# An antibody Fv against a bacterial RidA family protein

The target, a bacterial RidA family protein: MAQARQVFDNLRQTLAAAGCSFGDVVKVTLFLTDVSDRSRINSVRQEHFGASRPASTLVEVSALAVPGAKVEVEAIAVMPS

The starting Fv: VH: QVHLVQSGAEVKKPGASVKVSCKASGYTFTDYDIHWVRQAPGQRLEWMGWILTEYGITRYSQKFQDRVTITRDTSASTAYMELSSLRSEDTAVYYCALDVYGSKEAALSIWGQGTMVTVSS VL: DIVMTQSPDSLAVSLGERATINCKSSQNLYSSILDTEDLAWYQQKPGQPPKLLFYWASNRASGVPDRFSGSGSGTDFTLTISSLQAEDVAVYYCHQDRSLPYTFGGGTKVEIK

Modelled complex:
Amino acid sequence: MAQARQVFDNLRQTLAAAGCSFGDVVKVTLFLTDVSDRSRINSVRQEHFGASRPASTLVEVSALAVPGAKVEVEAIAVMPS
Amino acid sequence: QVHLVQSGAEVKKPGASVKVSCKASGYTFTDYDIHWVRQAPGQRLEWMGWILTEYGITRYSQKFQDRVTITRDTSASTAYMELSSLRSEDTAVYYCALDVYGSKEAALSIWGQGTMVTVSS
Amino acid sequence: DIVMTQSPDSLAVSLGERATINCKSSQNLYSSILDTEDLAWYQQKPGQPPKLLFYWASNRASGVPDRFSGSGSGTDFTLTISSLQAEDVAVYYCHQDRSLPYTFGGGTKVEIK
């Protein structure tokens, strides 16, 4: 499975467990080991967020903790009332 | 209609600079990144660099690193490529191209019309 | 830098015959980000910008006729025109967007024999 789709599917499941969707996200942080992958990540991000435009930070890092991982994503969401 | 429209042809002397504009329309400018590619007469296409329009981050081919500057003006939906210290071998057509990943297509699917830059003494 | 090597440099093919263009990369173009082969094909006619034919080696771009096909993986890729038409006279380029700097092949000029 493509790493980009896996990290966003995991995020979707975590949000859903808290009663949230991608529309409730106000901040996303994207971690890449290679910024040249930005376009690939952007495509999956757009697929999940649609018209929502949370504040977004992109960071290039030397490595991620899981061996072979090239992308990580984290988010802050505001729970619906 | 997604379009990239470039500024017109330029004739320059060696040692001068040129700045080519690339105006985008038909989409939200910060959704997709812009690449600059040139082609000297009879030669292959040569990638010069890109700008991540959302963040303003640039990456350049090492060949051009010390002479090229890519910028954008998000309020004008326009990217710019400036090449300094021009030489006769910089005579080429300069293209901007849109990096549209994950929509209907990927890779460089939308191209500007090209800008001929001629460097002659 | 990833070197893209095309063969042949030029190709003369009779109308209705098959044209085959090969592209070899100096490095593997597989990316685990989207599980893709990061190889594209472009057609360029004189005085025009390149036109995208295939992305991810075998994915057809919009408006590209069925007679074109893209295939390959890893370091070896092929563009095939099953039945050459007059409008297919052009220079064809392979291109990798796996690693910066992105690089193009030297081109293959396709002509009618």

The site centres on the target's helical stretch from Val35 to Gln46, flanked by its N-terminus and a strand bearing Ser56 and Leu58. VH surrounds Arg38, while VL meets Arg40 and the N-terminus.

Numbering is sequential along each chain. Binder residues are marked VH or VL, and unmarked residues are the target's. All structures and outcomes are computed, with nothing measured in a laboratory. Each round is compared with the reference, the best design so far.

## Round 1: VH Thr28→Ile / VL Asp38→Glu

VH Thr28 has no steady target contact, and VL Asp38 forms a salt bridge with Arg40. The pair gives a predicted loss and is dropped. VH Ile28 grazes Arg53. VL Glu38 keeps the bridge and packs against Arg40, but VL Asp97 loses its own bridge to that arginine.

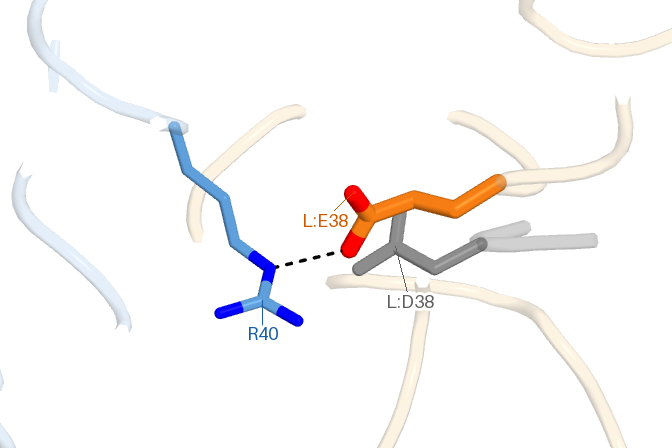
VL Asp38→Glu beside Arg40, with the old side chain gray, the new one orange and the target blue. Dashes in these pictures mark polar contacts in a single prediction; the text goes by what most predictions agree on, which may be fewer bonds.

## Round 2: VL Asp38→Glu

The change to the Arg40 salt-bridge partner is now made alone. Predicted binding is again weaker. The bridge survives, but VL Ser32 and VL Ile33 each lose a hydrogen bond to Gln3. One extra methylene may shift CDR-L1 enough to loosen its hold on the N-terminus in this background.

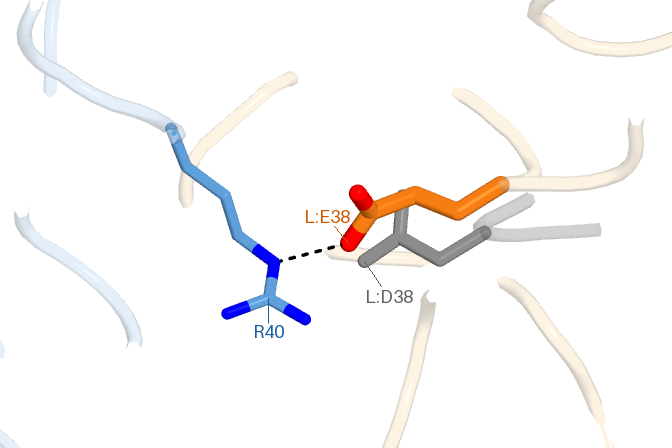
VL Asp38→Glu with Arg40.

## Round 3: VH Tyr32→Leu / VH Tyr101→Trp

VH Tyr32 packs against Gln46 and hydrogen-bonds to it, while VH Tyr101 lies over Ser39, Arg40 and Ser43. The combination is predicted to be deleterious. The leucine makes no steady contact, and the tryptophan keeps both serines but misses Arg40. Either loss could explain the result.

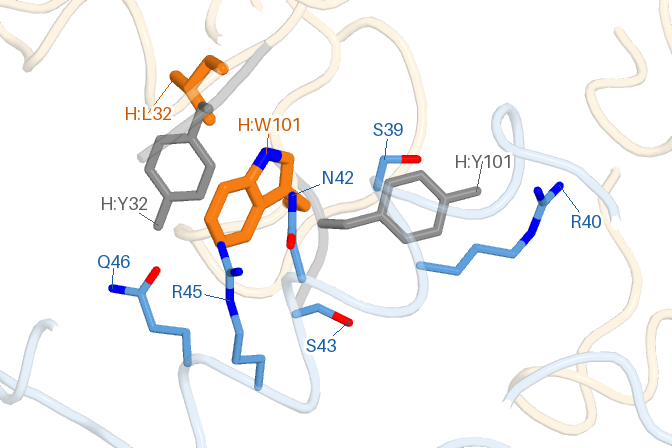
VH Tyr32→Leu / VH Tyr101→Trp near Ser39, Arg40, Ser43 and Gln46.

## Round 4: VH Tyr32→His / VH Tyr55→Ile / VH Arg59→Pro / VL Tyr102→Val

VH Tyr32 meets Gln46, and VH Tyr55 covers Arg38, Ser56 and Leu58. VH Arg59 touches Val35 and pairs with Glu60, while VL Tyr102 hydrogen-bonds to the Ser36 backbone. A large predicted loss follows, and the complex cannot be modelled reliably. Removing three tyrosines and a salt-bridge partner may strip away too much, though no single change can be blamed.

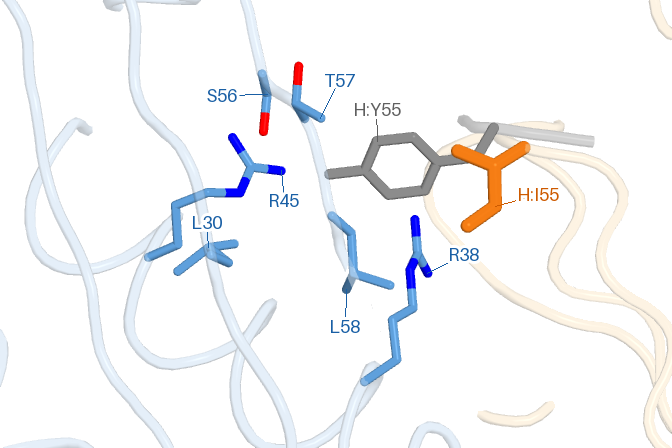
VH Tyr55→Ile with Arg38, Ser56, Thr57 and Leu58.

## Round 5: VH Thr28→Ile

This CDR-H1 threonine, which makes no steady contact, is now changed alone. The change is predicted to boost binding, and the design becomes the reference. The isoleucine only brushes Arg53, while VH Trp50 gains packing against Arg38. So light a touch explains little, and the benefit may be indirect.

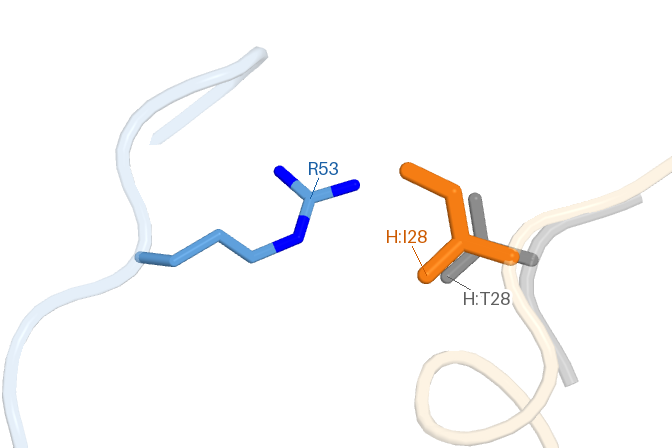
VH Thr28→Ile beside Arg53.

## Round 6: VL Ile33→Phe / VL Thr36→Ile

VL Ile33 sits among Asp37, Arg40, Ile41 and Lys70, its backbone hydrogen-bonded to those of Gln3 and Ala4. VL Thr36 has no steady partner. The variant is predicted to bind far more weakly.

VL Ile36 remains out of contact. The phenylalanine adds packing with Ala4, Leu32 and Val71, yet VH Asp31 and VH Tyr32 lose their hold on Gln46. The larger ring may tilt the Fv, gaining locally at the far edge's expense.

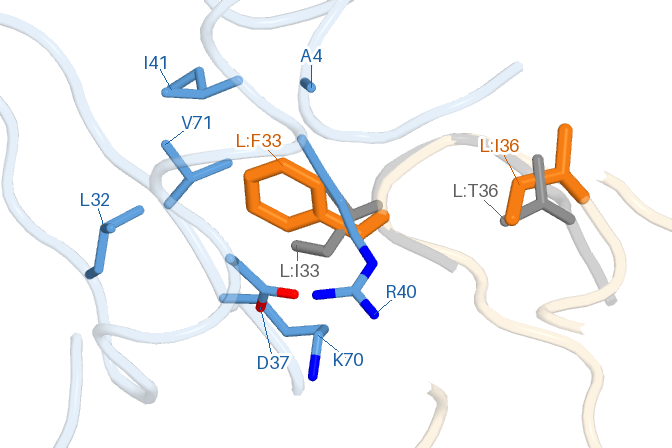
VL Ile33→Phe / VL Thr36→Ile near Ala4, Asp37, Arg40, Ile41 and Lys70.

## Round 7: VL Asp38→Glu / VL Tyr102→Phe

VL Asp38 pairs with Arg40, and VL Tyr102 hydrogen-bonds to the Ser36 backbone. This round brings a predicted gain, and both changes are carried forward.

VL Glu38 bridges and packs against Arg40, and VL Phe102 rests on Ser36. The backbones of VL Arg98 and VL Leu100 gain hydrogen bonds to Arg40 and Ser36, respectively. Only the phenylalanine separates this design from that of round 1, so it earns the credit here. Losing the hydroxyl may let CDR-L3 settle closer.

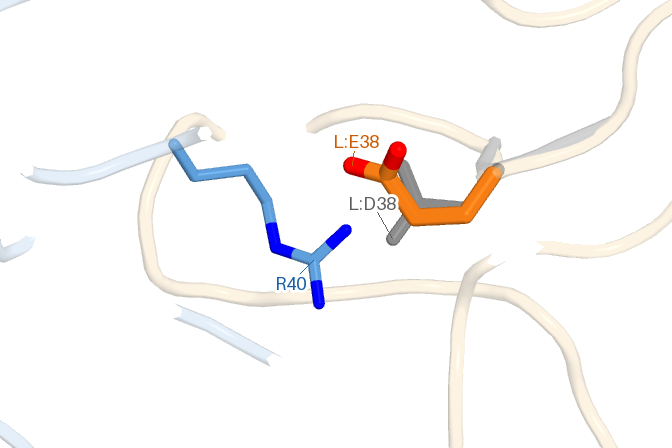
VL Asp38→Glu next to Arg40.

## Round 8: VL Asp35→Val

In the reference, VL Asp35 touches Ala2 and hydrogen-bonds to its backbone. Valine is predicted to diminish binding sharply. It makes no steady contact, and distant contacts with Arg38, Arg40 and Gln46 are lost. A branched hydrocarbon probably suits this polar chain end poorly.

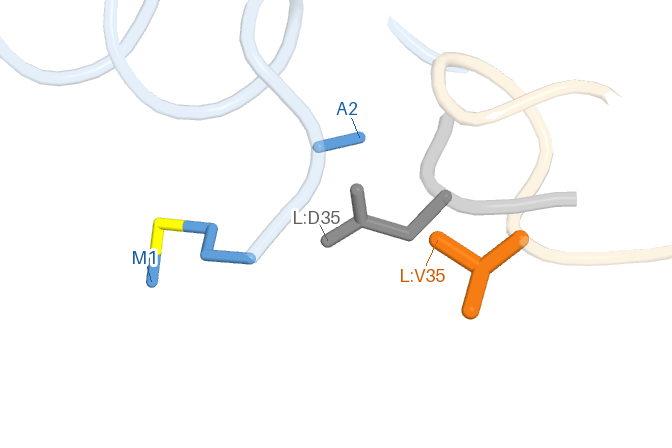
VL Asp35→Val beside Met1 and Ala2.

## Round 9: VH Asp31→Asn / VH Asp33→Asn / VH Trp50→Arg / VL Leu100→Ile

VH Asp31 pairs with Arg53, VH Asp33 and VH Trp50 engage Arg38, and VL Leu100 holds Ser36. Predicted binding is much weaker, and no dependable binding mode emerges. Neutralizing two acids and adding a positive charge near Arg38 plausibly works against this basic surface, although the changes are not separated.

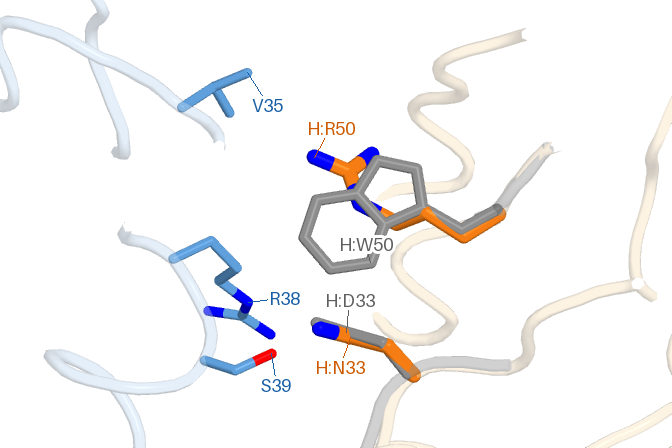
VH Trp50→Arg / VH Asp33→Asn, laid onto the reference's pose, with Val35, Arg38 and Ser39.

## Round 10: VL Asp35→Tyr

The aspartate that hydrogen-bonds to Ala2 now becomes aromatic. The result is a large predicted loss. Tyrosine touches Ala2 without the hydrogen bond, and VH Trp50 and VH Leu52 both come away from Arg38. Together with valine, this suggests that bulkier, more hydrophobic side chains here disturb the wider interface.

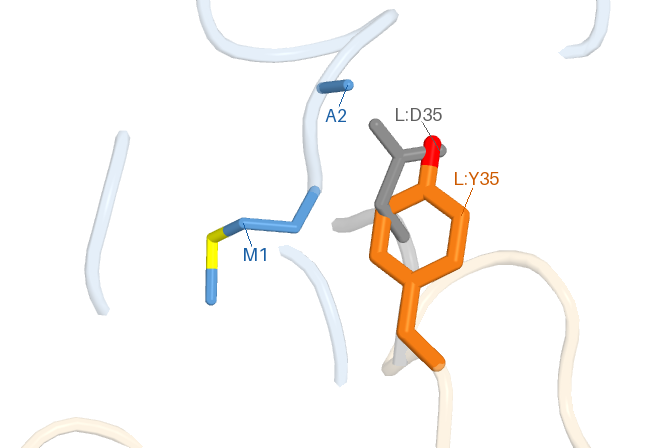
VL Asp35→Tyr beside Met1 and Ala2.

## Round 11: VH Tyr55→Ile / VL Leu34→Ile / VL Ser99→Asn / VL Leu100→Tyr

VH Tyr55 spans Arg38 and the strand from Ser56 to Leu58. VL Leu34 lies against Arg40, VL Ser99 grazes Ser36, and VL Leu100 holds that same serine. The set is predicted to be strongly deleterious, leaving the binder's placement uncertain. It shares VH Tyr55→Ile with round 4, which casts suspicion on that change without isolating it.

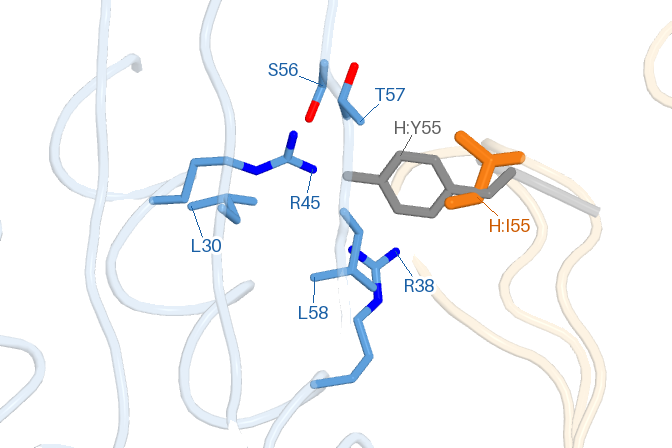
VH Tyr55→Ile, laid onto the reference's pose, with Arg38, Ser56, Thr57 and Leu58.

## Round 12: VH Asp31→Val / VL Ser99→Tyr

VH Asp31 pairs with Arg53 and hydrogen-bonds through its backbone to Asn42 and Gln46. VL Ser99 lightly touches Ser36. Predicted binding becomes far weaker. The valine keeps the Asn42 bond and packs against Gln46, while the tyrosine finds no steady partner. The missing salt bridge is a likely cost, though either change could contribute.

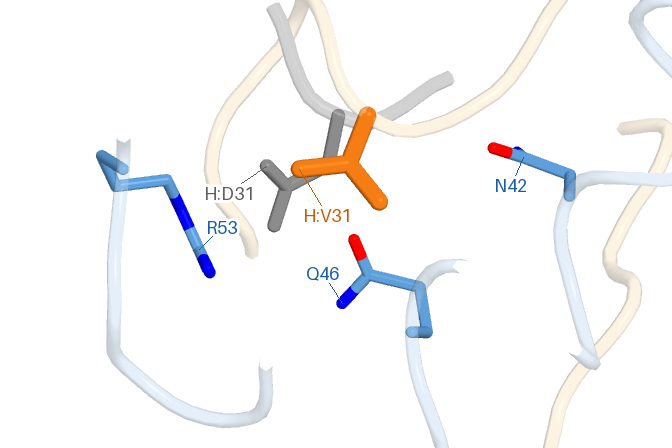
VH Asp31→Val with Asn42, Gln46 and Arg53.

## Round 13: VL Ser32→Leu / VL Asp35→Asn

VL Ser32 hydrogen-bonds to Gln3 through both backbone and side chain, and VL Asp35 holds Ala2. Together the changes are predicted to diminish binding greatly. The leucine only skims Ala2, the asparagine has no steady contact, and VL Ile33 loses its backbone bond to Gln3. The pairing with the N-terminus appears to come partly undone.

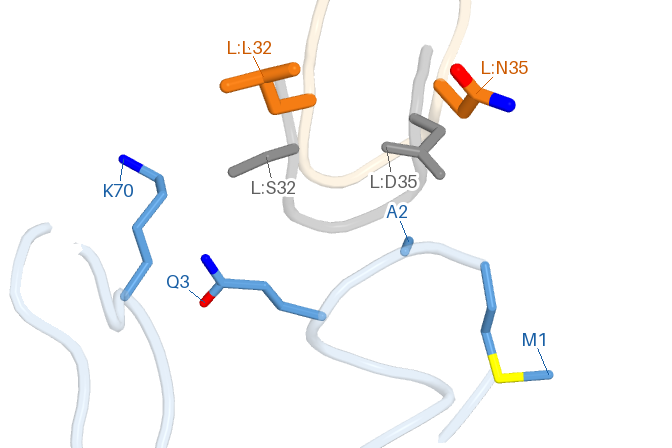
VL Ser32→Leu / VL Asp35→Asn near Met1, Ala2, Gln3 and Lys70.

## Round 14: VL Asp35→Ser / VL Glu38→Asp

VL Asp35 bonds to Ala2, and VL Glu38 pairs with Arg40. The combination is predicted to be neutral, so the reference stands. The serine brushes Met1 and Ala2, and the shorter acid keeps both bridge and packing at Arg40. VL position 35 thus seems able to do without its charge and hydrogen bond when the replacement is small and polar.

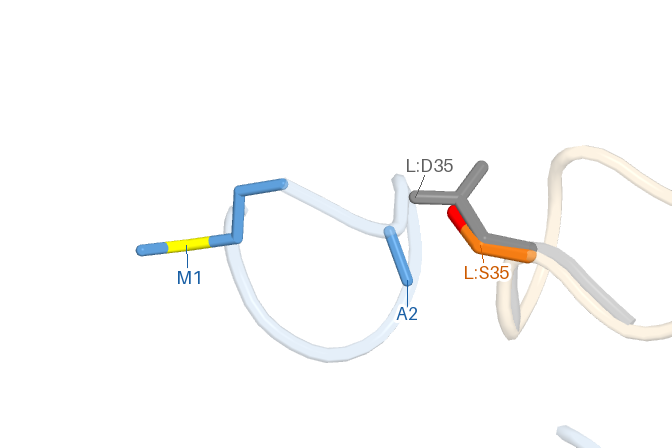
VL Asp35→Ser beside Met1 and Ala2.

## Round 15: VH Tyr101→Met

VH Tyr101, in CDR-H3, packs against Ser39 and Arg40. With methionine, the design is predicted to bind much more weakly. The new side chain just reaches Ser39 and leaves Arg40 altogether. A flexible chain probably cannot replace the tyrosine's flat face, and the tryptophan of round 3 suggests that ring shape matters too.

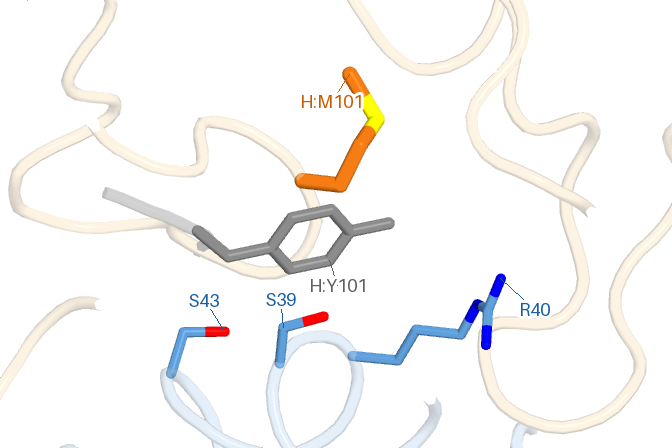
VH Tyr101→Met with Ser39, Arg40 and Ser43.

## Round 16: VH Glu105→Leu / VH Ala106→Gly / VL Asp35→Ser / VL Glu37→Ile

Of these residues, only VL Asp35 steadily touches the target, at Ala2. The variant is predicted to bind more tightly and becomes the reference, with all four changes kept.

The serine grazes Met1 and Ala2, the other three stay out of steady contact, and VL Ser32 loses its side-chain bond to Gln3. These contacts do not explain the gain. Altered loop shape or the removal of acids that form no bridge to the target might, but no single change can be credited.

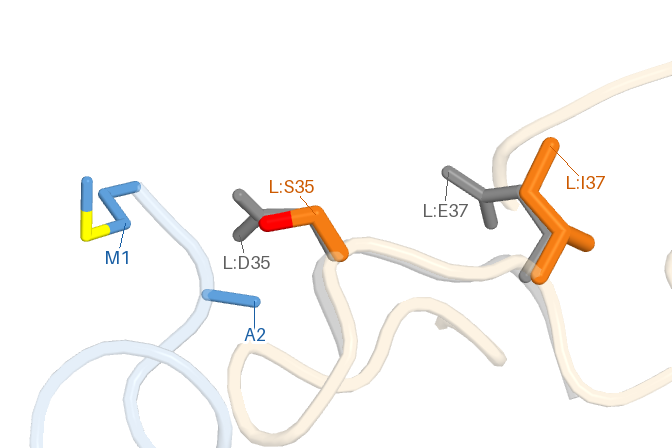
VL Asp35→Ser / VL Glu37→Ile near Met1 and Ala2.

## Round 17: VH Tyr55→Ser / VL Glu38→Asp

VH Tyr55 packs across Arg38, Ser56, Thr57 and Leu58 and hydrogen-bonds to Ser56. VL Glu38 pairs with Arg40. The predicted loss is large, and neither change is kept. The aspartate preserves the Arg40 contacts, whereas the serine makes no steady contact. Since round 14 tolerates the aspartate, the missing ring is the likelier cause.

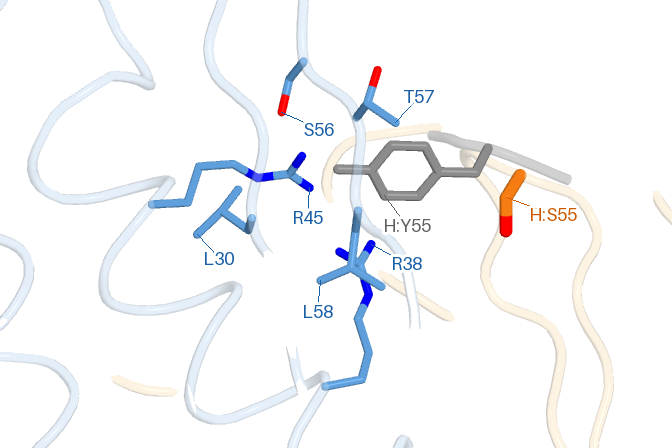
VH Tyr55→Ser with Arg38, Ser56, Thr57 and Leu58.

## The resulting design

The best design overall comes from round 16: VH: QVHLVQSGAEVKKPGASVKVSCKASGYIFTDYDIHWVRQAPGQRLEWMGWILTEYGITRYSQKFQDRVTITRDTSASTAYMELSSLRSEDTAVYYCALDVYGSKLGALSIWGQGTMVTVSS VL: DIVMTQSPDSLAVSLGERATINCKSSQNLYSSILSTIELAWYQQKPGQPPKLLFYWASNRASGVPDRFSGSGSGTDFTLTISSLQAEDVAVYYCHQDRSLPFTFGGGTKVEIK

It carries VH Thr28→Ile / Glu105→Leu / Ala106→Gly and VL Asp35→Ser / Glu37→Ile / Asp38→Glu / Tyr102→Phe. Its interface is confidently modelled, and its predicted binding is far stronger than that of the starting Fv.

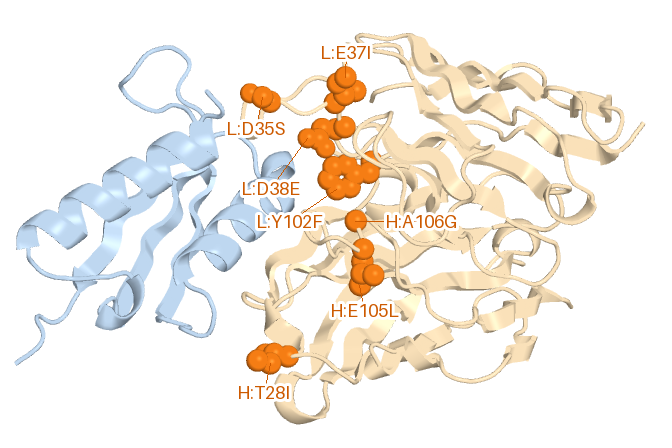
The whole final complex, with the target pale blue, the binder pale orange and the side chains that differ from the start as orange spheres.

## What this target wants from a binder

The predictions favor acids facing the target's arginines: VH Asp31 at Arg53, VH Asp33 at Arg38, VH Glu54 at Arg38 and Arg45, and VL Glu38 or Asp38 at Arg40, the better length depending on context. Around these, they favor aromatic packing from VH Trp50 on Arg38, VH Tyr55 along the strand, VH Tyr101 over Ser39 and Arg40, and VH Tyr32 on Gln46. Of these rings, only VH Tyr101 is changed alone.

At Ser36, the predictions favor VL Phe102 beside VL Leu100. At the N-terminus, they favor the backbone pairing of VL Ser32 and VL Ile33, with aspartate or serine at VL position 35. Isoleucine is preferred at the peripheral VH position 28.

They disfavor valine or tyrosine at VL position 35, methionine at VH position 101, and combinations that remove bridging acids, shrink VH Tyr55 or enlarge VL Ile33. Extra local contact is of little predicted value when another part of the interface lets go.